The surface that the binder covers on 50S ribosomal protein L7ae from Clostridia is largely helical and hydrophobic, with polar and charged side chains along its margins. It brings together the two ends of the target chain. The binder is a 72-residue minibinder with three helices.

Target sequence: MAELLGLALRARKVAWGSRAVREDLRKGRAYLVIITEDASPRLRREFELLCRRSAVPLVVWGTKAELGLAMGKPPSAVAAVEDPGFARLIGQVVG

Starting binder sequence: PSKKEEKREYWQDIITAAKIIIDFVRNNPESLASFARKGESAEEAMRRMGKKIIGLAKENIRKAEEELEKLN

Predicted starting complex, target first:
Amino acid sequence: MAELLGLALRARKVAWGSRAVREDLRKGRAYLVIITEDASPRLRREFELLCRRSAVPLVVWGTKAELGLAMGKPPSAVAAVEDPGFARLIGQVVG
Amino acid sequence: PSKKEEKREYWQDIITAAKIIIDFVRNNPESLASFARKGESAEEAMRRMGKKIIGLAKENIRKAEEELEKLN
């Protein structure tokens, strides 16, 4: 998982954090949303709804620390993959 | 862009990403050790996940090529 996300980030195909991911979902730029296992229940329900309305897959993976480490970013509960090819393959691997 | 051109771009992106991932897995198989299951060695995980990821990526390329042919 972390290595595939790192590849997507190097290709500039990742949105980081809840604000950026909400915007991606609104604008149709998200192809996969990753939410961490330690995200708050409220945040998880919010993104479950948003992803369902946008027909974007939602995957639960890792912790805030693991996601941050994989991306070279501060801990965050949510990220989005902005490329359909990376998103498709990541979803197939973890789904 | 037209809906036809948007579909072409989508399937082209599928191929591009799949090729990048195949190349990465072939050149960095050790990166897959983190997928190890309980009771599985790092080497076993690398072999299992390498085959899985490359297989899926190749299938995604085949599907994308089929879809692009329909748009010609």

In the starting complex, binder helix 1 runs across target P84, G85, F86 and L89 and reaches target E3 and L7. Helix 2 meets target M1, E3 and V93, while helix 3 lies along target R88, Q92 and V93. All structures and outcomes here are computer predictions, with binding judged from a modelled interface and never measured. Each mutant carries substitutions in the binder and is compared with the incumbent, the best design up to that point.

The mutant A17->Q + F24->Y scores far below the starting design. Binder A17 sits against target G85 and F86, and F24 against target E3 and L7, but the mutant cannot be placed reliably on the target. An alanine facing a glycine allows a close approach, so glutamine may simply be too long, although the new tyrosine hydroxyl could also contribute.

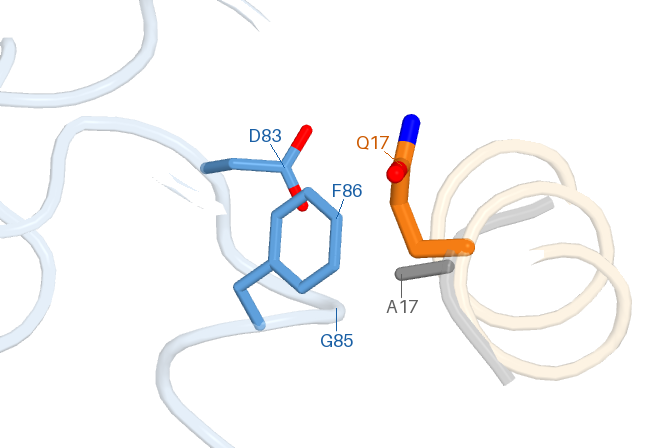
A17->Q beside target D83, G85 and F86, with the old side chain in gray, the new one in orange and target residues in blue, as in all the close-ups. Throughout, dashed lines are the polar contacts of just the one model drawn; some don't hold up in repeat predictions, and the text doesn't count them.

F35->W is predicted to be helpful, and this mutant becomes the incumbent. The tryptophan on helix 2 keeps the phenylalanine's partners, target M1 and V93. Its broader ring probably covers these nonpolar side chains more fully.

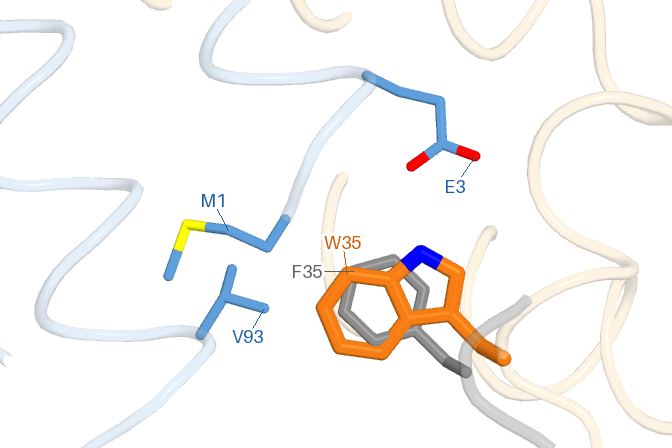
F35->W with target M1, E3 and V93.

Y10->R + L56->W is predicted to destabilize the complex greatly. Binder position 10 leaves target P84 and ends up against target R88, bringing two positive charges together. Position 56 moves from target Q92 and V93 to target L4 and L89. The whole binder shifts, gaining contacts around target E3 but losing those of its I14 with target P84 and its I21 with target L4. Charge repulsion and added bulk are both plausible causes.

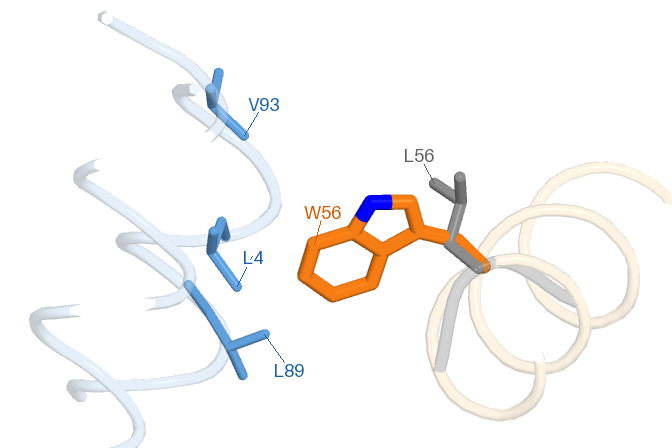
L56->W with target L4, L89 and V93, the old binder superposed on the new pose.

I14->M + A57->Q gives a much poorer predicted binder. In the incumbent, I14 rests on target P84 and R88, and A57 on target L89; the mutant has no dependable binding mode. Methionine preserves hydrophobic character, so a long polar glutamine facing leucine is the more obvious suspect, but the pair does not separate the effects.

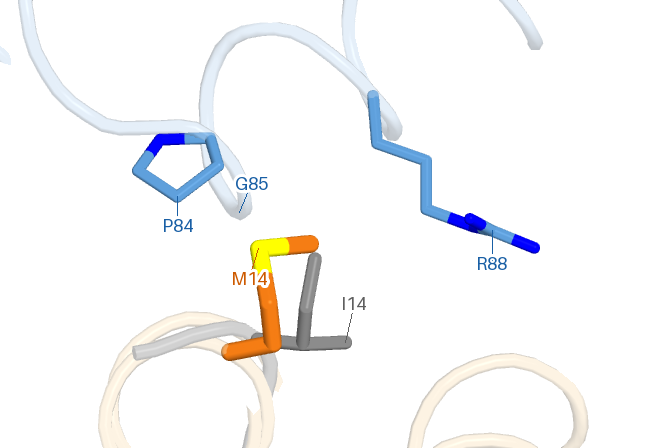
I14->M near target P84, G85 and R88, the mutant overlaid on the incumbent's pose.

I21->E + I53->L scores far below the incumbent. Binder I21 nestles among target L4, F86 and L89, whereas I53 only grazes target L89 and V93. The mutant's position is unresolved, perhaps because burying a carboxylate in that nonpolar cluster would strip it of water without supplying a countercharge.

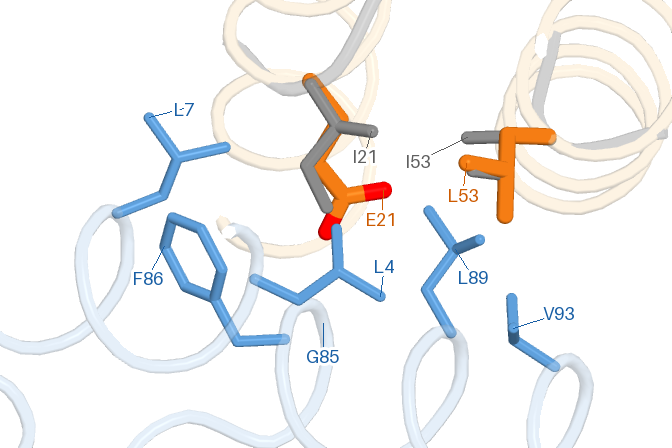
I21->E + I53->L overlaid on the incumbent's pose, with target L4, L7, G85, F86, L89 and V93.

K52->M + K63->M is predicted to be harmful. The lysines make only glancing contact here, K52 with target V93 and K63 with target R88, and each methionine settles more firmly against the same partner. These closer contacts do not explain the decline, though they show that more packing need not improve a prediction.

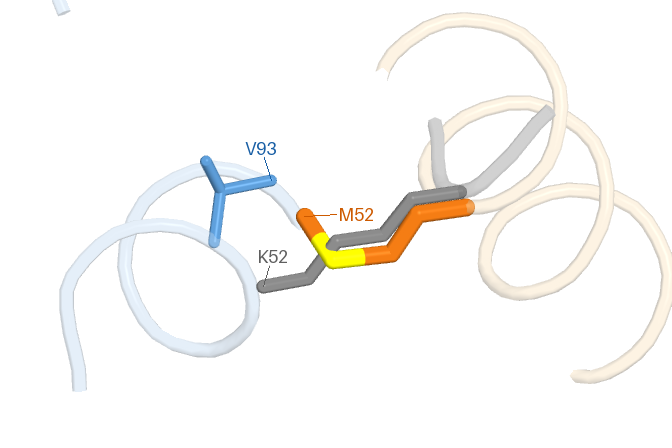
K52->M next to target V93.

D13->A + I14->W is predicted to stabilize the complex, and the pair is carried forward with W35. Alanine keeps the contact with target P84 while removing a negative charge near target D83. Tryptophan retains the isoleucine's partners, target P84 and R88, and extends to target G85. Elsewhere, binder N60 loses its hydrogen bond and packing with target R88. Relief of repulsion, wider coverage or both may outweigh that loss.

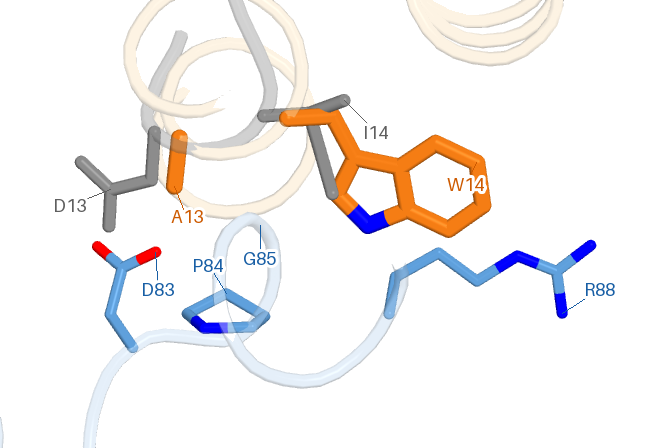
D13->A + I14->W with target D83, P84, G85 and R88.

W14->T is predicted to be very harmful. Threonine loses target P84 and only brushes target G85 and R88. Binder W11 now leans on target R88 and binder N60 regains its hydrogen bond there, but these do not compensate. This single substitution isolates the value of the tryptophan, whose flat ring probably suits the proline and the exposed glycine backbone.

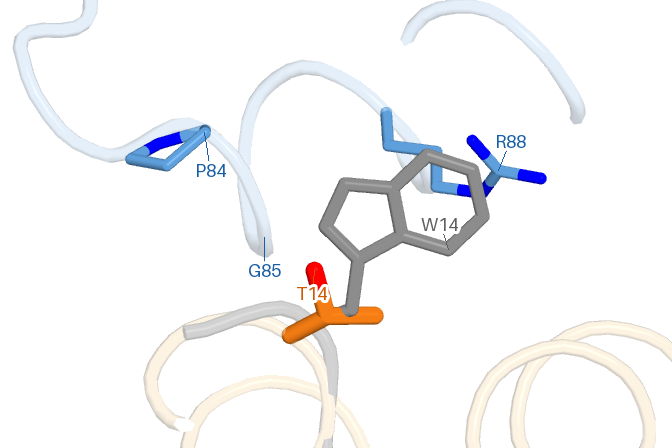
W14->T beside target P84, G85 and R88.

S31->P + I53->P yields a far poorer predicted binder. Binder S31 has only a faint contact with target E3, and I53 lies against target V93; with the prolines, no reliable complex emerges. Both sites are helical, and proline lacks the amide hydrogen that helical bonding uses, so the damage may begin in the binder's own fold.

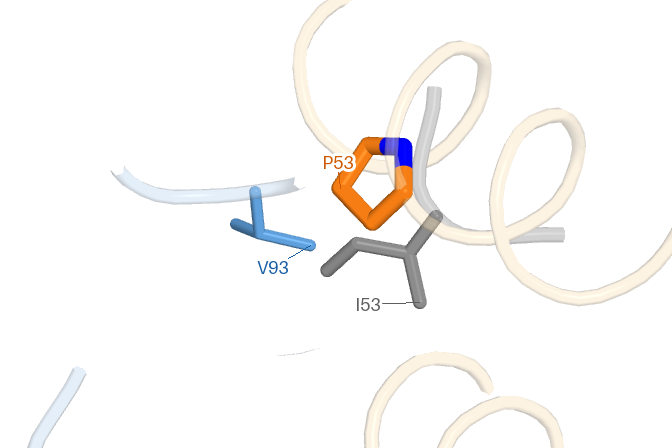
I53->P near target V93, the mutant superposed on the incumbent's pose.

F24->Q + S34->N scores below the incumbent. Glutamine keeps the phenylalanine's contact with target L7 but loses target E3. Binder S34 donates a hydrogen bond to that same glutamate, which asparagine merely skims. Although binder S31 moves against target E3, losing the ring or the hydrogen bond may cost more than this recovers.

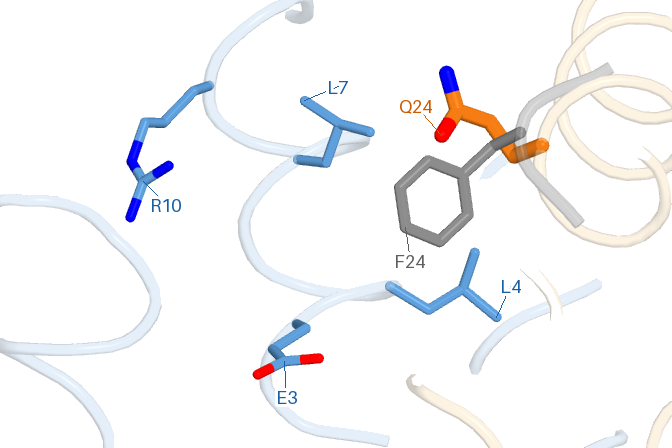
F24->Q with target E3, L4, L7 and R10.

A17->F + N60->W is predicted to destabilize the complex severely. It replaces the alanine against target G85 and F86 and the asparagine that hydrogen-bonds to target Q92, leaving the binder without a credible placement. Either large ring could hold the helices away from the target.

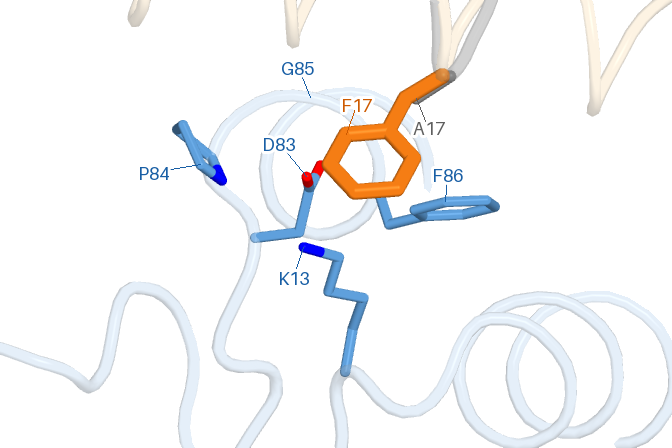
A17->F overlaid on the incumbent's pose, with target K13, D83, P84, G85 and F86.

F24->H + K58->E is a better predicted binder and takes over as the incumbent, retaining A13, W14 and W35. Histidine stays against target L7 and gives up target E3, while position 58 has no consistent target contact before or after. Glutamine at 24 has the same contact pattern in a poorer mutant, so the contacts do not explain the gain. A compact polar ring may suit this edge, or E58 may act through the binder's charge or helix stability.

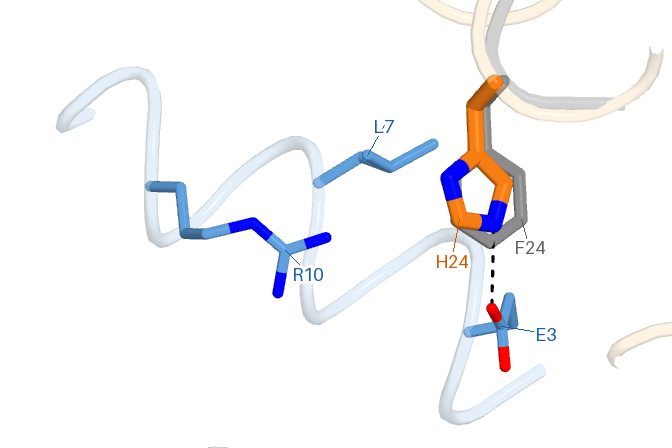
F24->H with target E3, L7 and R10.

N60->Y is predicted to be strongly harmful. The asparagine hydrogen-bonds to target Q92, and with tyrosine the model finds no convincing arrangement of the two proteins. Since nothing else changes, position 60 is itself sensitive. A short amide probably fits where a long, rigid aromatic group cannot, consistent with the earlier mutant containing W60.

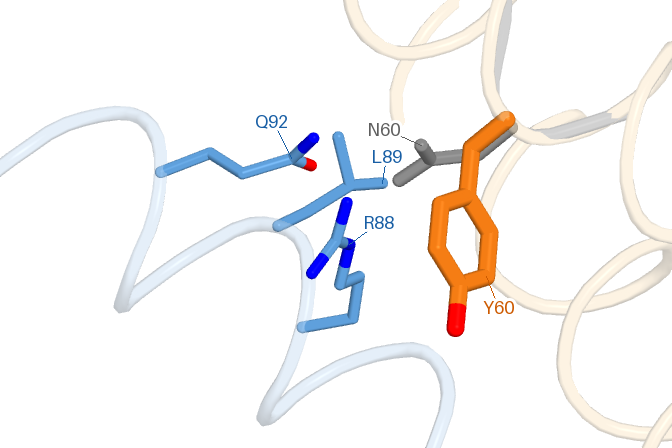
N60->Y near target R88, L89 and Q92, the mutant laid over the incumbent's pose.

A13->Q + A17->L scores far below the incumbent. The alanines lie close to the target, A13 at its P84 and A17 at its G85 and F86, and enlarging both leaves the binding mode uncertain. Polar, aromatic and aliphatic replacements at 17 have now all appeared in much poorer mutants. This suggests a size limit, though each comes with a second substitution.

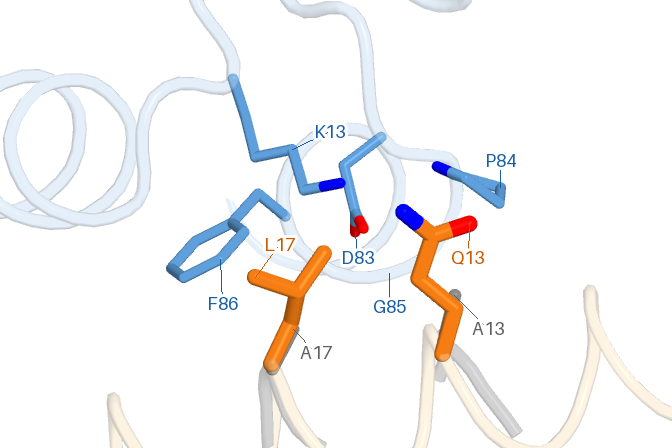
A13->Q + A17->L overlaid on the incumbent's pose, with target K13, D83, P84, G85 and F86.

I20->V + L56->F is a much poorer predicted binder. Binder I20 contacts target F86, and L56 spans target Q92 and V93; the mutant has no well-defined interface. Valine may leave a gap at the target's aromatic ring, while phenylalanine may crowd a site that leucine already fills.

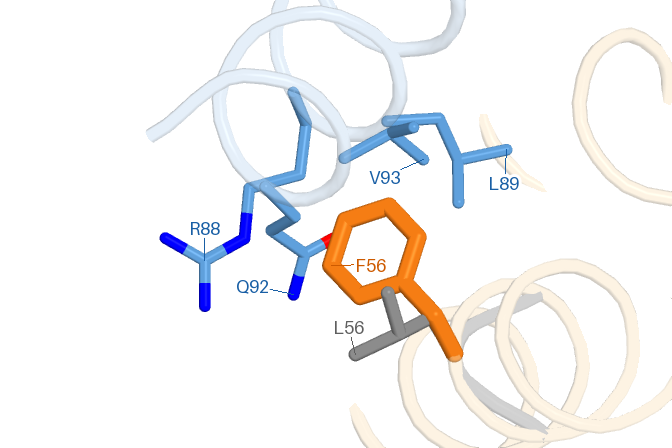
L56->F with target R88, L89, Q92 and V93, the mutant superposed on the incumbent's pose.

L56->A + A57->K is predicted to be very harmful. The leucine against target Q92 and V93 is cut back, the alanine against target L89 becomes long and charged, and the mutant cannot be positioned with confidence. Lost packing is one likely cost. Another is that lysine, like glutamine before it, may be too large and polar for position 57.

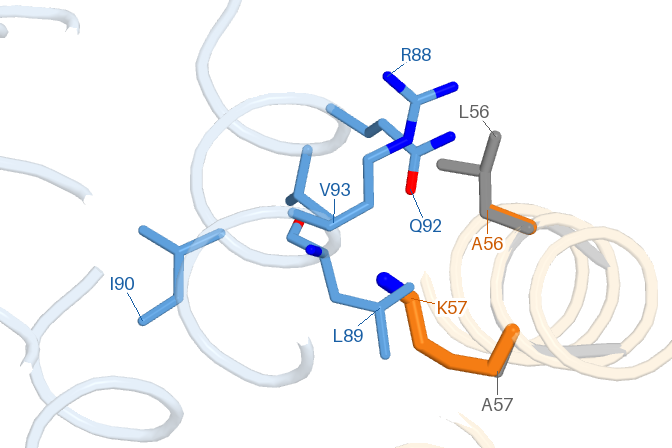
L56->A + A57->K laid over the incumbent's pose, with target R88, L89, I90, Q92 and V93.

K52->M alone is predicted to destabilize the complex greatly. In this incumbent the lysine hydrogen-bonds to the backbone of target V93, which a methionine side chain cannot do, and no trustworthy pose remains. The same substitution, paired with K63->M, is less damaging in the earlier design where K52 only grazes that valine. The value of the lysine may therefore depend on whether its surroundings let the bond form.

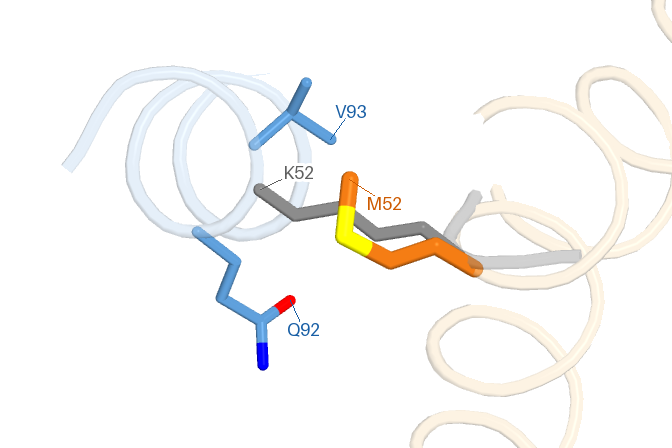
K52->M near target Q92 and V93, the mutant overlaid on the incumbent's pose.

I21->W scores far below the incumbent. Isoleucine fits among target L4, F86 and L89, whereas the tryptophan mutant has no reliable docking. Hydrophobicity alone is evidently insufficient. Together with the glutamate mutant, this suggests a site that needs both nonpolar character and moderate size.

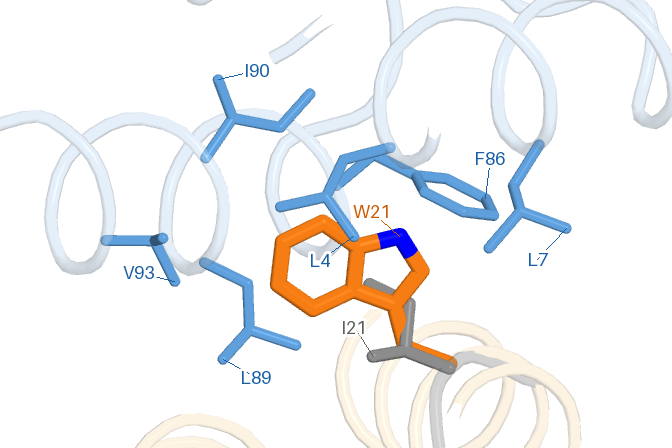
I21->W superposed on the incumbent's pose, with target L4, L7, F86, L89, I90 and V93.

W35->H + N60->H is predicted to be strongly harmful. It removes the tryptophan covering target M1 and V93 and the asparagine bonded to target Q92, and the resulting complex is poorly defined. Histidine offers less nonpolar surface at 35 and may not reproduce the amide's geometry at 60; either could account for the result.

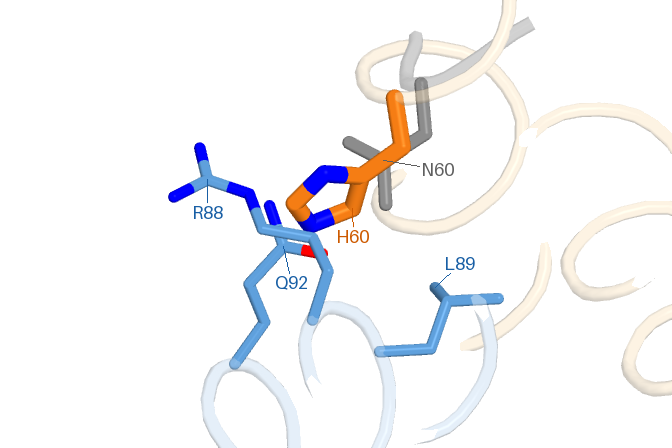
N60->H with target R88, L89 and Q92, the mutant laid over the incumbent's pose.

The best design overall carries D13->A + I14->W + F24->H + F35->W + K58->E. It scores far above the starting design, and its interface is predicted with confidence.

Final binder sequence: PSKKEEKREYWQAWITAAKIIIDHVRNNPESLASWARKGESAEEAMRRMGKKIIGLAEENIRKAEEELEKLN

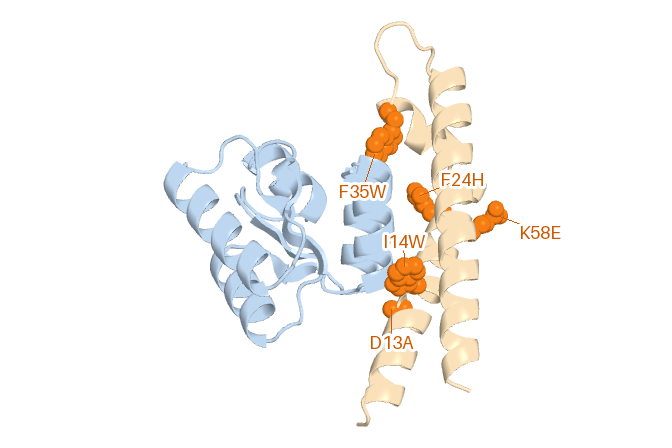
The final complex, with the target in pale blue, the binder in pale orange and the side chains that differ from the start as orange spheres.

For this target, the predictions favor a closely fitted nonpolar center. Binder I21 sits among target L4, F86 and L89, supported by I20 at target F86 and by I53 and L56 around target V93. Alanine appears best suited to binder position 17, facing target G85 and F86, and position 57, facing target L89, although the evidence for both comes from paired substitutions.

Large rings are favored toward the edges, with binder W14 over target P84, G85 and R88 and binder W35 over target M1 and V93. Binder Y10 and A13 complete the cover of target P84, and H24 meets target L7. The polar anchors are binder K52, bonded to the backbone of target V93, and the short amide of N60, bonded to target Q92. The predictions argue against extra bulk or charge in the center, like charges near target D83 or R88, prolines in the binder's helices, and replacing either polar anchor with a side chain that cannot keep its hydrogen bond.